# Fitting a nanobody to a GIY-YIG domain protein

A histidine, whose ring can both pack and hydrogen-bond, sits on a strand beside a helical surface of the target, a GIY-YIG domain-containing protein from Pseudomonadota.

Target sequence: MAWFVYLLECADGSIYTGVAVDVDKRYAEHVAGKGARYTRSHPPRRLLARFEHPDRSAALKAEYAIKQLSATDKRALAQGTATA

Starting nanobody: QVQLVETGGGLVQPGGSLRLSCTASGFKLYLFSMNWVRQAPGKGLEWLSGISALFDDTYYADSVKGRFTISRDNAKNTLYLQMNSLQPDDTAVYFCAKLEGYTGTGGFSIEDLAYWGQGTQVTVSS

Predicted complex (target, then binder):
């Protein structure tokens, strides 16, 4: 069963990192105010990216590492390659 | 702009060692899977080794396992390939290469490598 780490841009420019099997459904929950406490106080703007992982354990390991990144580096991950 | 520059190639005797370097600009190496690939004269591309994004997990082709070591220095934004016990059939142009983006699955084919350096020549000859 595939799990995804996703990056969600909030209206204030901050980036939320989460995991889900169904990213579109989870994003809709965030938009409806039924997601994480963070996104209830930092309204969602859009999904930036999703990254497939083979299982939940791999996705959680990646989520932890990605959460430690700066906003700039999270955006670089979402874009795939930093521009000059 | 994204740029990869390989250095450290040269002429070495059989059994010898070389360390190749690949310095990156325009992106941070540790965010992406980085790989070494070689091309021997008249042959196709051969994937040799890779290091995972974020976690430093390393992978090797059977042909080089035990002789080559991939590593990364994040502060210098530089990828390395330590090559030991070199033999004449290791003679090739060696390239460092980057996948287009982060993948969590770890799997890829050589065709997925999007950015390449110019290569460095390694010649193993007595």
């Amino acid at each position: 069963m595939a799990w995804f780490v996703y990056l969600l841009e909030c209206a204030d420019g901050s980036i939320y990192t989460g995991v889900a099997v169904d990213v579109d459904k989870r994003y809709a929950e965030h938009v409806a105010g039924k997601g994480a406490r963070y996104t209830r106080s930092h309204p969602p703007r859009r999904l930036l990216a999703r990254f497939e992982h083979p299982d939940r354990s791999a996705a959680l390991k990646a989520e932890y590492a990605i959460k430690q990144l700066s906003a700039t580096d999270k955006r670089a991950l979402a874009q795939g390659t930093a521009t000059a | 702009q994204v740029q990869l520059v390989e250095t450290g190639g040269g002429l070495v005797q059989p059994g010898g060692s070389l360390r190749l370097s690949c310095t990156a600009s325009g992106f941070k190496l540790y965010l992406f899977s980085m790989n070494w690939v070689r091309q021997a004269p008249g042959k196709g591309l051969e994937w040799l080794s890779g290091i995972s994004a974020l976690f430093d997990d390393t992978y090797y082709a059977d042909s080089v396992k035990g002789r080559f070591t991939i590593s990364r220095d994040n502060a210098k934004n530089t990828l390395y390939l330590q090559m030991n016990s070199l033999q004449p059939d290791d003679t090739a142009v060696y390239f460092c290469a980057k996948l287009e983006g982060y993948t969590g699955t770890g799997g890829f084919s050589i065709e997925d490598l999007a950015y390449w350096g110019q290569g460095t020549q390694v010649t193993v000859s007595s």

All structures and binding effects here are computed, not measured. Numbering is sequential along each chain, and residues belong to the nanobody unless labelled as the target's. Each round makes two replacements in the template, the best design so far, and is compared with it.

## Round 1

Problem: What do L31I in CDR1 and G104Q in CDR3 do?

Solution: Predicted affinity is much lower. L31 rests against target L69, D73 and L77, while G104 skims the target strand. The variant has no reliable pose, so altered branching and added bulk are only possible causes.

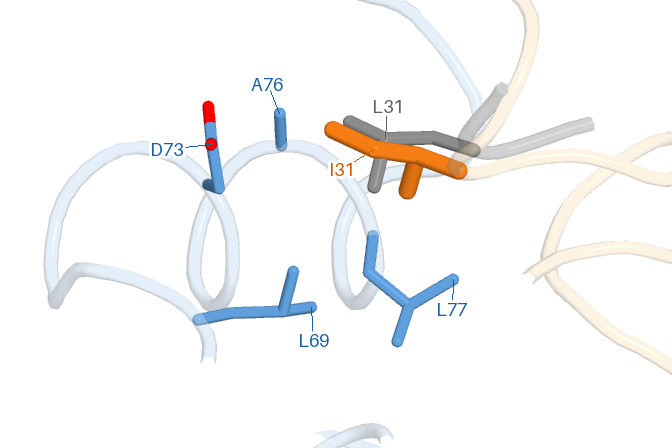
L31I (old side chain gray, new orange) beside target L69, D73, A76 and L77 (blue). In every panel, a dashed line is a polar contact in that particular model; the discussion ignores those that don't recur across predictions.

## Round 2

Problem: How do Y30F in CDR1 and E100P in CDR3 fare?

Solution: Predicted affinity is higher, and this becomes the template. F30 keeps packing against target L69 but loses the hydrogen bond to target D73. P100, like the glutamate, bonds through its backbone to target T81, and may stiffen the loop.

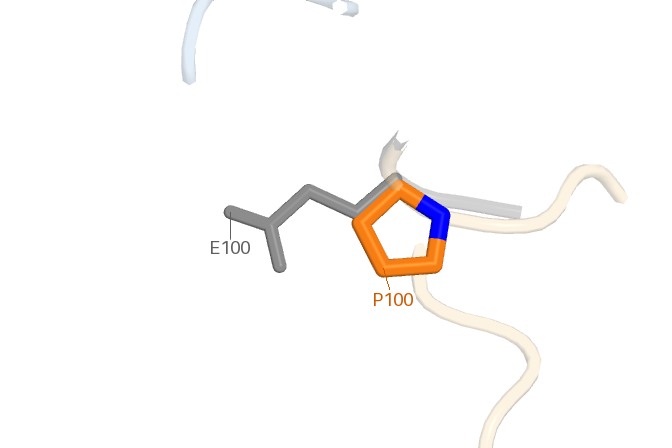
E100P, with no target residue near enough to draw.

## Round 3

Problem: What follows from S33T in CDR1 with P100D?

Solution: Computed affinity is far lower. S33 has no lasting target contact, whereas P100 bonds to target T81. The variant cannot be placed confidently; a looser CDR3 or crowding at 33 might be responsible.

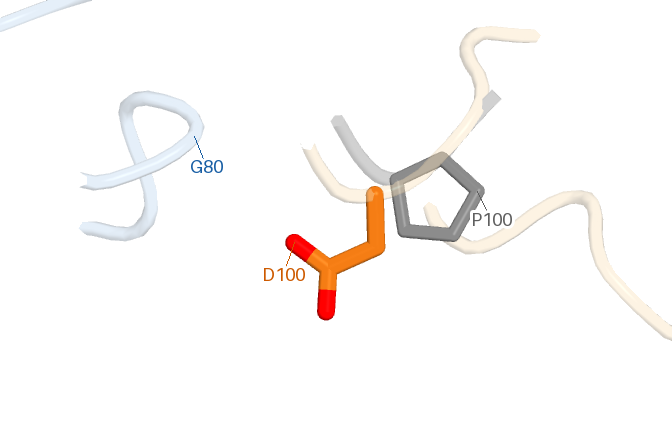
P100D near target G80.

## Round 4

Problem: What about L54Y in CDR2 with Y102I in CDR3?

Solution: The pair gives much lower predicted affinity and no dependable pose. L54 touches target I66. Y102 lies against target F51, H53 and L77 and hydrogen-bonds to the histidine, using a ring and hydroxyl that isoleucine lacks.

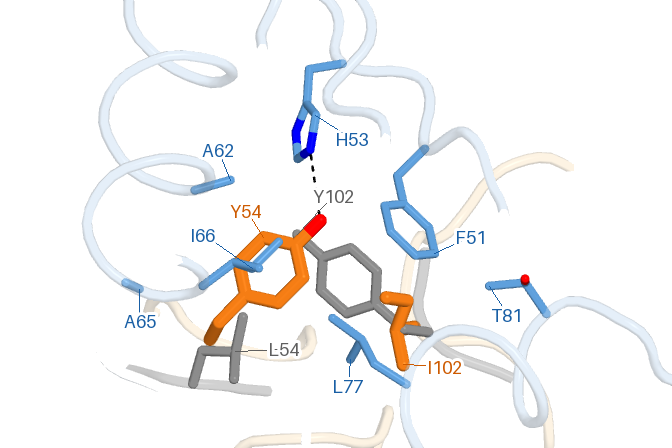
Y102I and L54Y with target F51, H53, I66 and L77.

## Round 5

Problem: How does the template respond to Y102F and G104V?

Solution: Modelled affinity is far lower, with the pose uncertain. Phenylalanine keeps the ring but drops the hydroxyl. The template's G104 makes a backbone hydrogen bond to target E52, which branched valine may hinder.

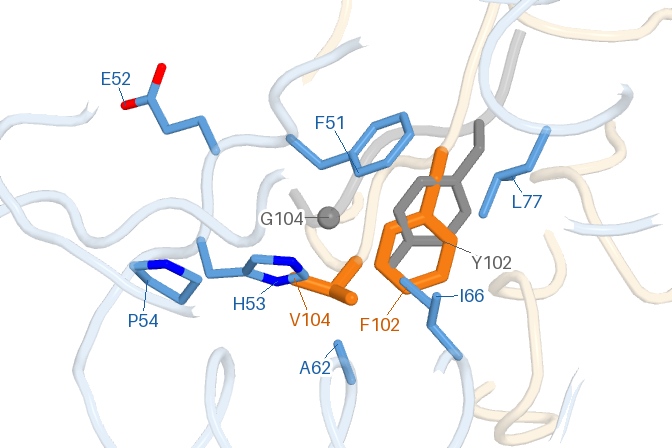
Y102F and G104V with target F51, E52, H53 and L77.

## Round 6

Problem: What happens with L31Q and Y102W?

Solution: Predicted affinity ends up much lower, and no convincing pose emerges. Both original residues touch target L77. Glutamine may be too polar for that patch, or tryptophan too large.

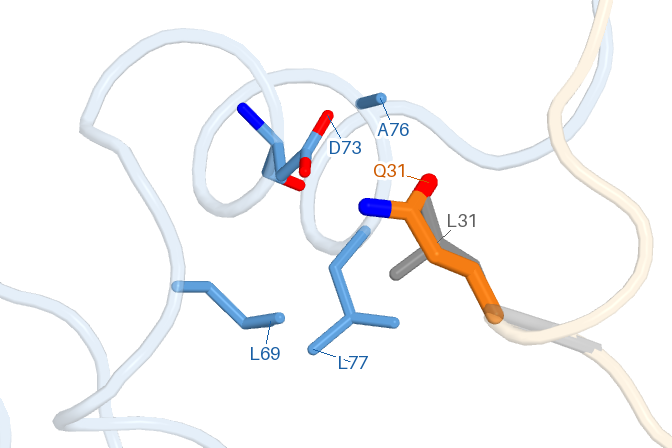
L31Q, overlaid on the earlier design's pose, with target L69, D73 and L77.

## Round 7

Problem: What does pairing L31I with G104K do?

Solution: Computed affinity is again far lower, without a trustworthy pose. Isoleucine could disturb packing on target L69 and L77, and lysine the backbone bond to target E52.

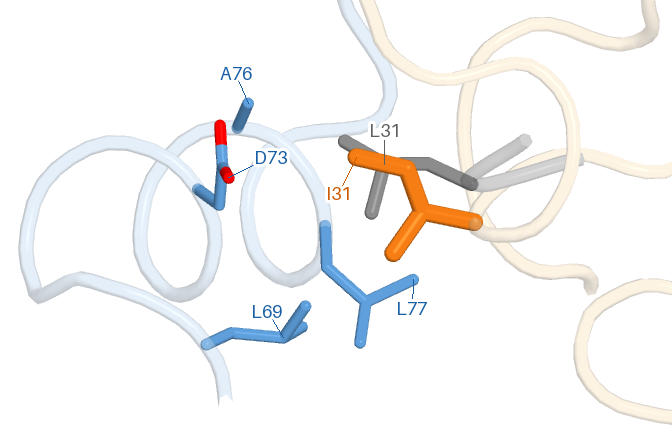
L31I facing target L69, D73, A76 and L77.

## Round 8

Problem: How do L99P and G101R in CDR3 perform?

Solution: They give higher predicted affinity and are carried forward. L99 has no stable target contact; P99 grazes target T81. R101, like the glycine, only brushes target G80, and G104 loses its bond to target E52. These contacts do not explain the gain.

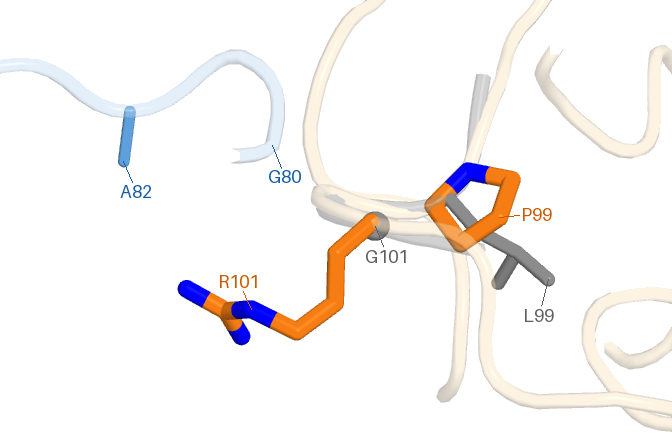
G101R and L99P near target G80 and A82.

## Round 9

Problem: What comes of L31F with Y102L?

Solution: Modelled affinity is much lower, and placement is unreliable. Both new side chains are hydrophobic, so the surface around target L77 probably demands a particular shape, or the tyrosine's bond to target H53.

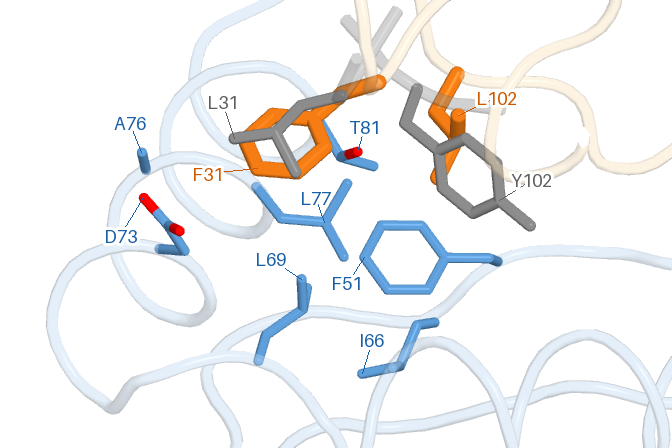
Y102L and L31F with target F51, L69, D73 and L77.

## Round 10

Problem: What is the effect of P99R and Y102Q?

Solution: The prediction is far lower affinity. R99 grazes target T81, as proline does. Q102 still meets target F51 and L77 but loses both packing and hydrogen bonding with target H53, a plausible cost. L31 also leaves target L77, and T105 leaves target P54.

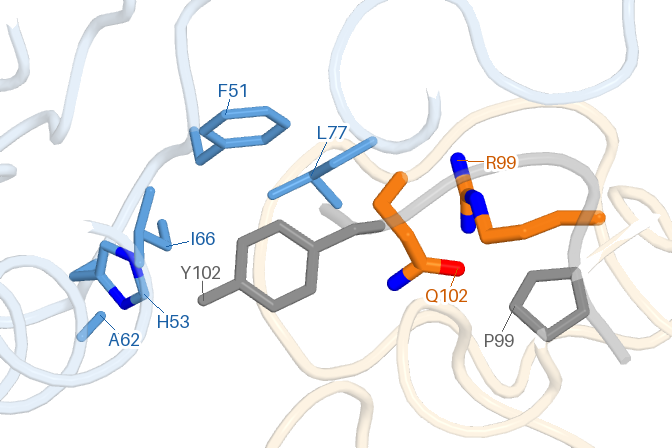
Y102Q and P99R with target F51, H53 and L77.

## Round 11

Problem: How do F30M and L31H fare?

Solution: Predicted affinity is much lower, with no reliable pose. Both template residues cover target L69, a hydrophobic spot that flexible methionine or polar histidine may fit poorly.

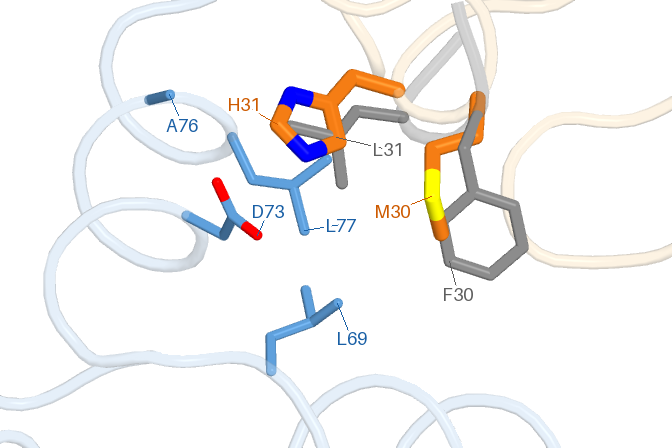
L31H and F30M beside target L69, D73 and L77.

## Round 12

Problem: What do F55L in CDR2 and T103D in CDR3 change?

Solution: Computed affinity is higher, making this the template. The smaller L55 keeps contact with target K61 but gives up target A62 and A65. T103 brushes target E52, whereas D103 has no steady partner.

G104 regains its backbone bond to target E52 and T105 gains packing on target E52 and H53, although L31 leaves target D73. Better seating along the strand may outweigh the losses.

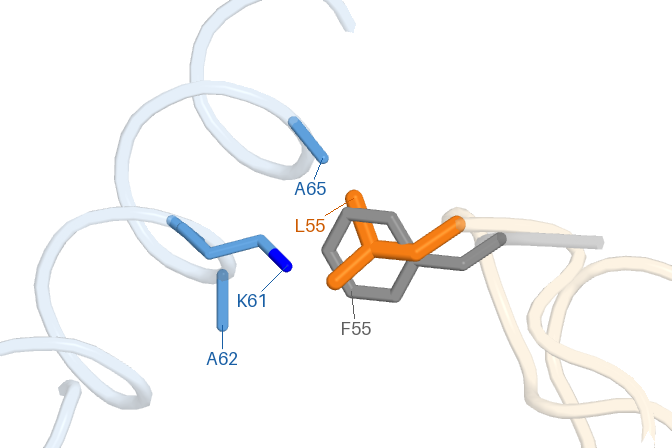
F55L beside target K61, A62 and A65.

## Round 13

Problem: What results from K98S and T105N in CDR3?

Solution: Predicted affinity is lower. Short S98 loses lysine's hydrogen bond and packing with target T81. N105 keeps threonine's contacts and adds a backbone bond to target E52, and F27 reaches target T81, but these gains apparently fall short.

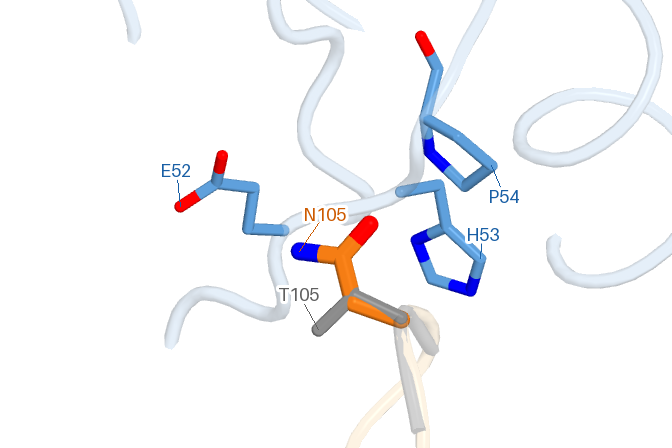
T105N with target E52, H53 and P54.

## Round 14

Problem: What about L55V with T105I?

Solution: Modelled affinity comes out lower. V55 still touches target K61, but I105 moves from target E52 and H53 to target A58, K61 and A62. G104 loses its bond to target E52, suggesting that the loop shifts off the strand.

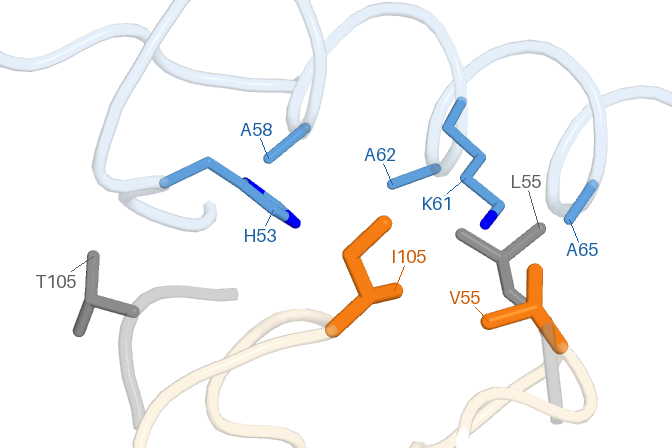
T105I and L55V, with the old binder overlaid on the new pose, near target H53, A58, K61 and A62.

## Round 15

Problem: How do R101K and Y102F perform?

Solution: Predicted affinity is far lower, and the pose is unresolved. Position 101, marginal to target G80 in the template, stays positive. Losing the hydroxyl that can bond to target H53 seems the likelier cause, though it is not isolated.

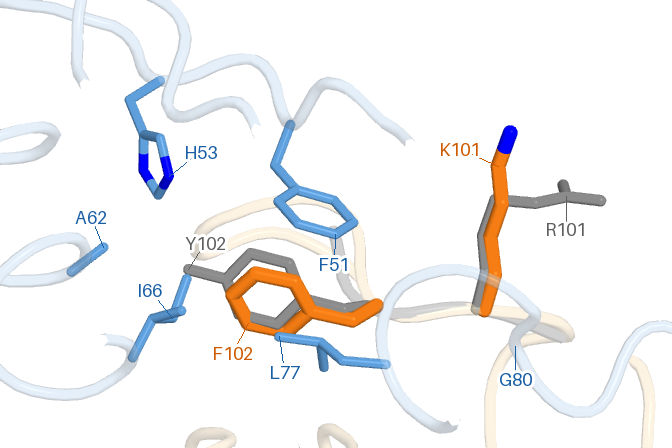
Y102F and R101K with target F51, H53, L77 and G80.

## Round 16

Problem: What follows from L55F and R101E?

Solution: Together they give much lower computed affinity. F55 recovers packing on target A62 and A65, while E101 skims target G80, as arginine does, plus target T81. Charge reversal might matter, but the contacts leave the drop unexplained.

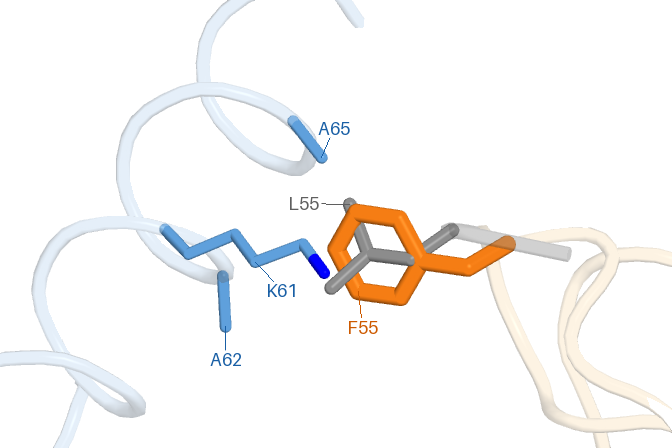
L55F facing target K61, A62 and A65.

## Round 17

Problem: What happens with G104E and T105L?

Solution: Affinity is predicted to be far lower. E104 packs against target H53 and L105 adds target P54, but position 104's bond to target E52 and Y102's bond to target H53 disappear. Extra packing seems a poor substitute.

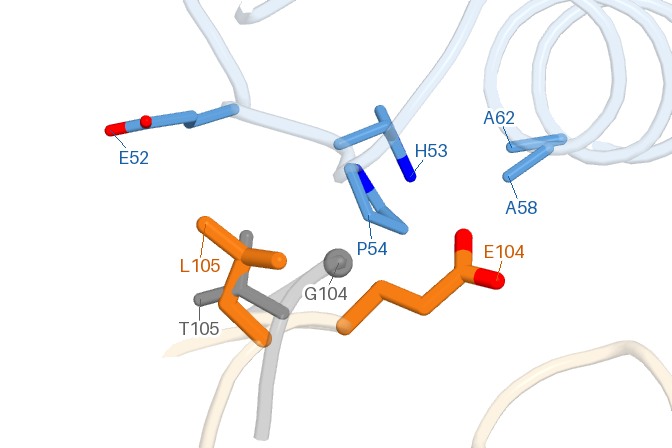
G104E and T105L with target E52, H53 and P54.

## Round 18

Problem: What do K28N in CDR1 and G104T do?

Solution: Modelled affinity is much lower, with no credible pose. Neutral asparagine cannot reproduce K28's salt bridge to target D73, and threonine may strain the backbone beside target E52.

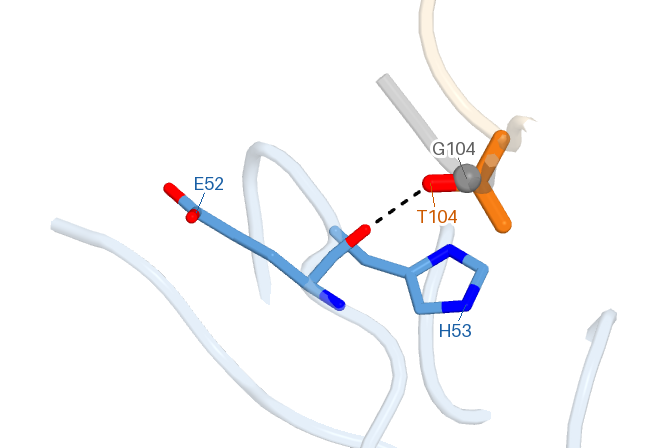
G104T beside target E52 and H53.

## What this target wants

The best design comes from round 12 and carries Y30F, F55L, L99P, E100P, G101R and T103D. Its predicted affinity is far higher than the starting nanobody's, and its interface is modelled with moderate confidence.

Final nanobody: QVQLVETGGGLVQPGGSLRLSCTASGFKLFLFSMNWVRQAPGKGLEWLSGISALLDDTYYADSVKGRFTISRDNAKNTLYLQMNSLQPDDTAVYFCAKPPRYDGTGGFSIEDLAYWGQGTQVTVSS

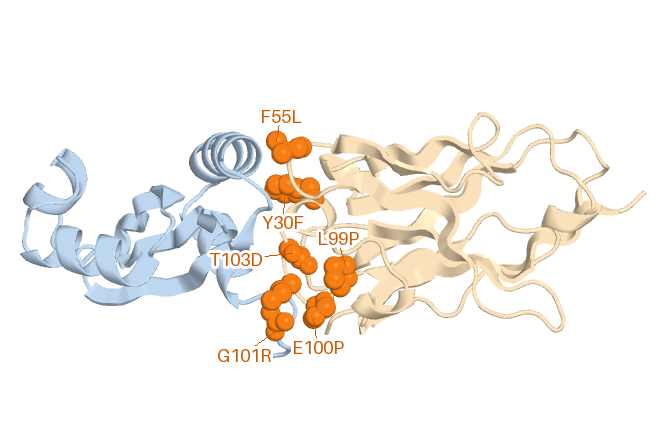
The final complex, with the target pale blue, the binder pale orange and changed side chains as orange spheres.

Because replacements come in pairs, individual preferences are inferences. Along the strand, the predictions favor tyrosine at 102 to pack on target F51 and L77 and bond to target H53, glycine at 104 for a backbone bond to target E52, and small, polar threonine at 105.

On the helices, they favor leucine at 31 against target L69 and L77, hydrophobic F30, L54 and L55, and a positive K28 opposite target D73. K98 and the P100 backbone hold target T81, within a stretch that also carries P99 and R101.

They argue against replacing L31, Y102 or G104, even conservatively, and against trading the hydrogen bonds along the strand for extra packing.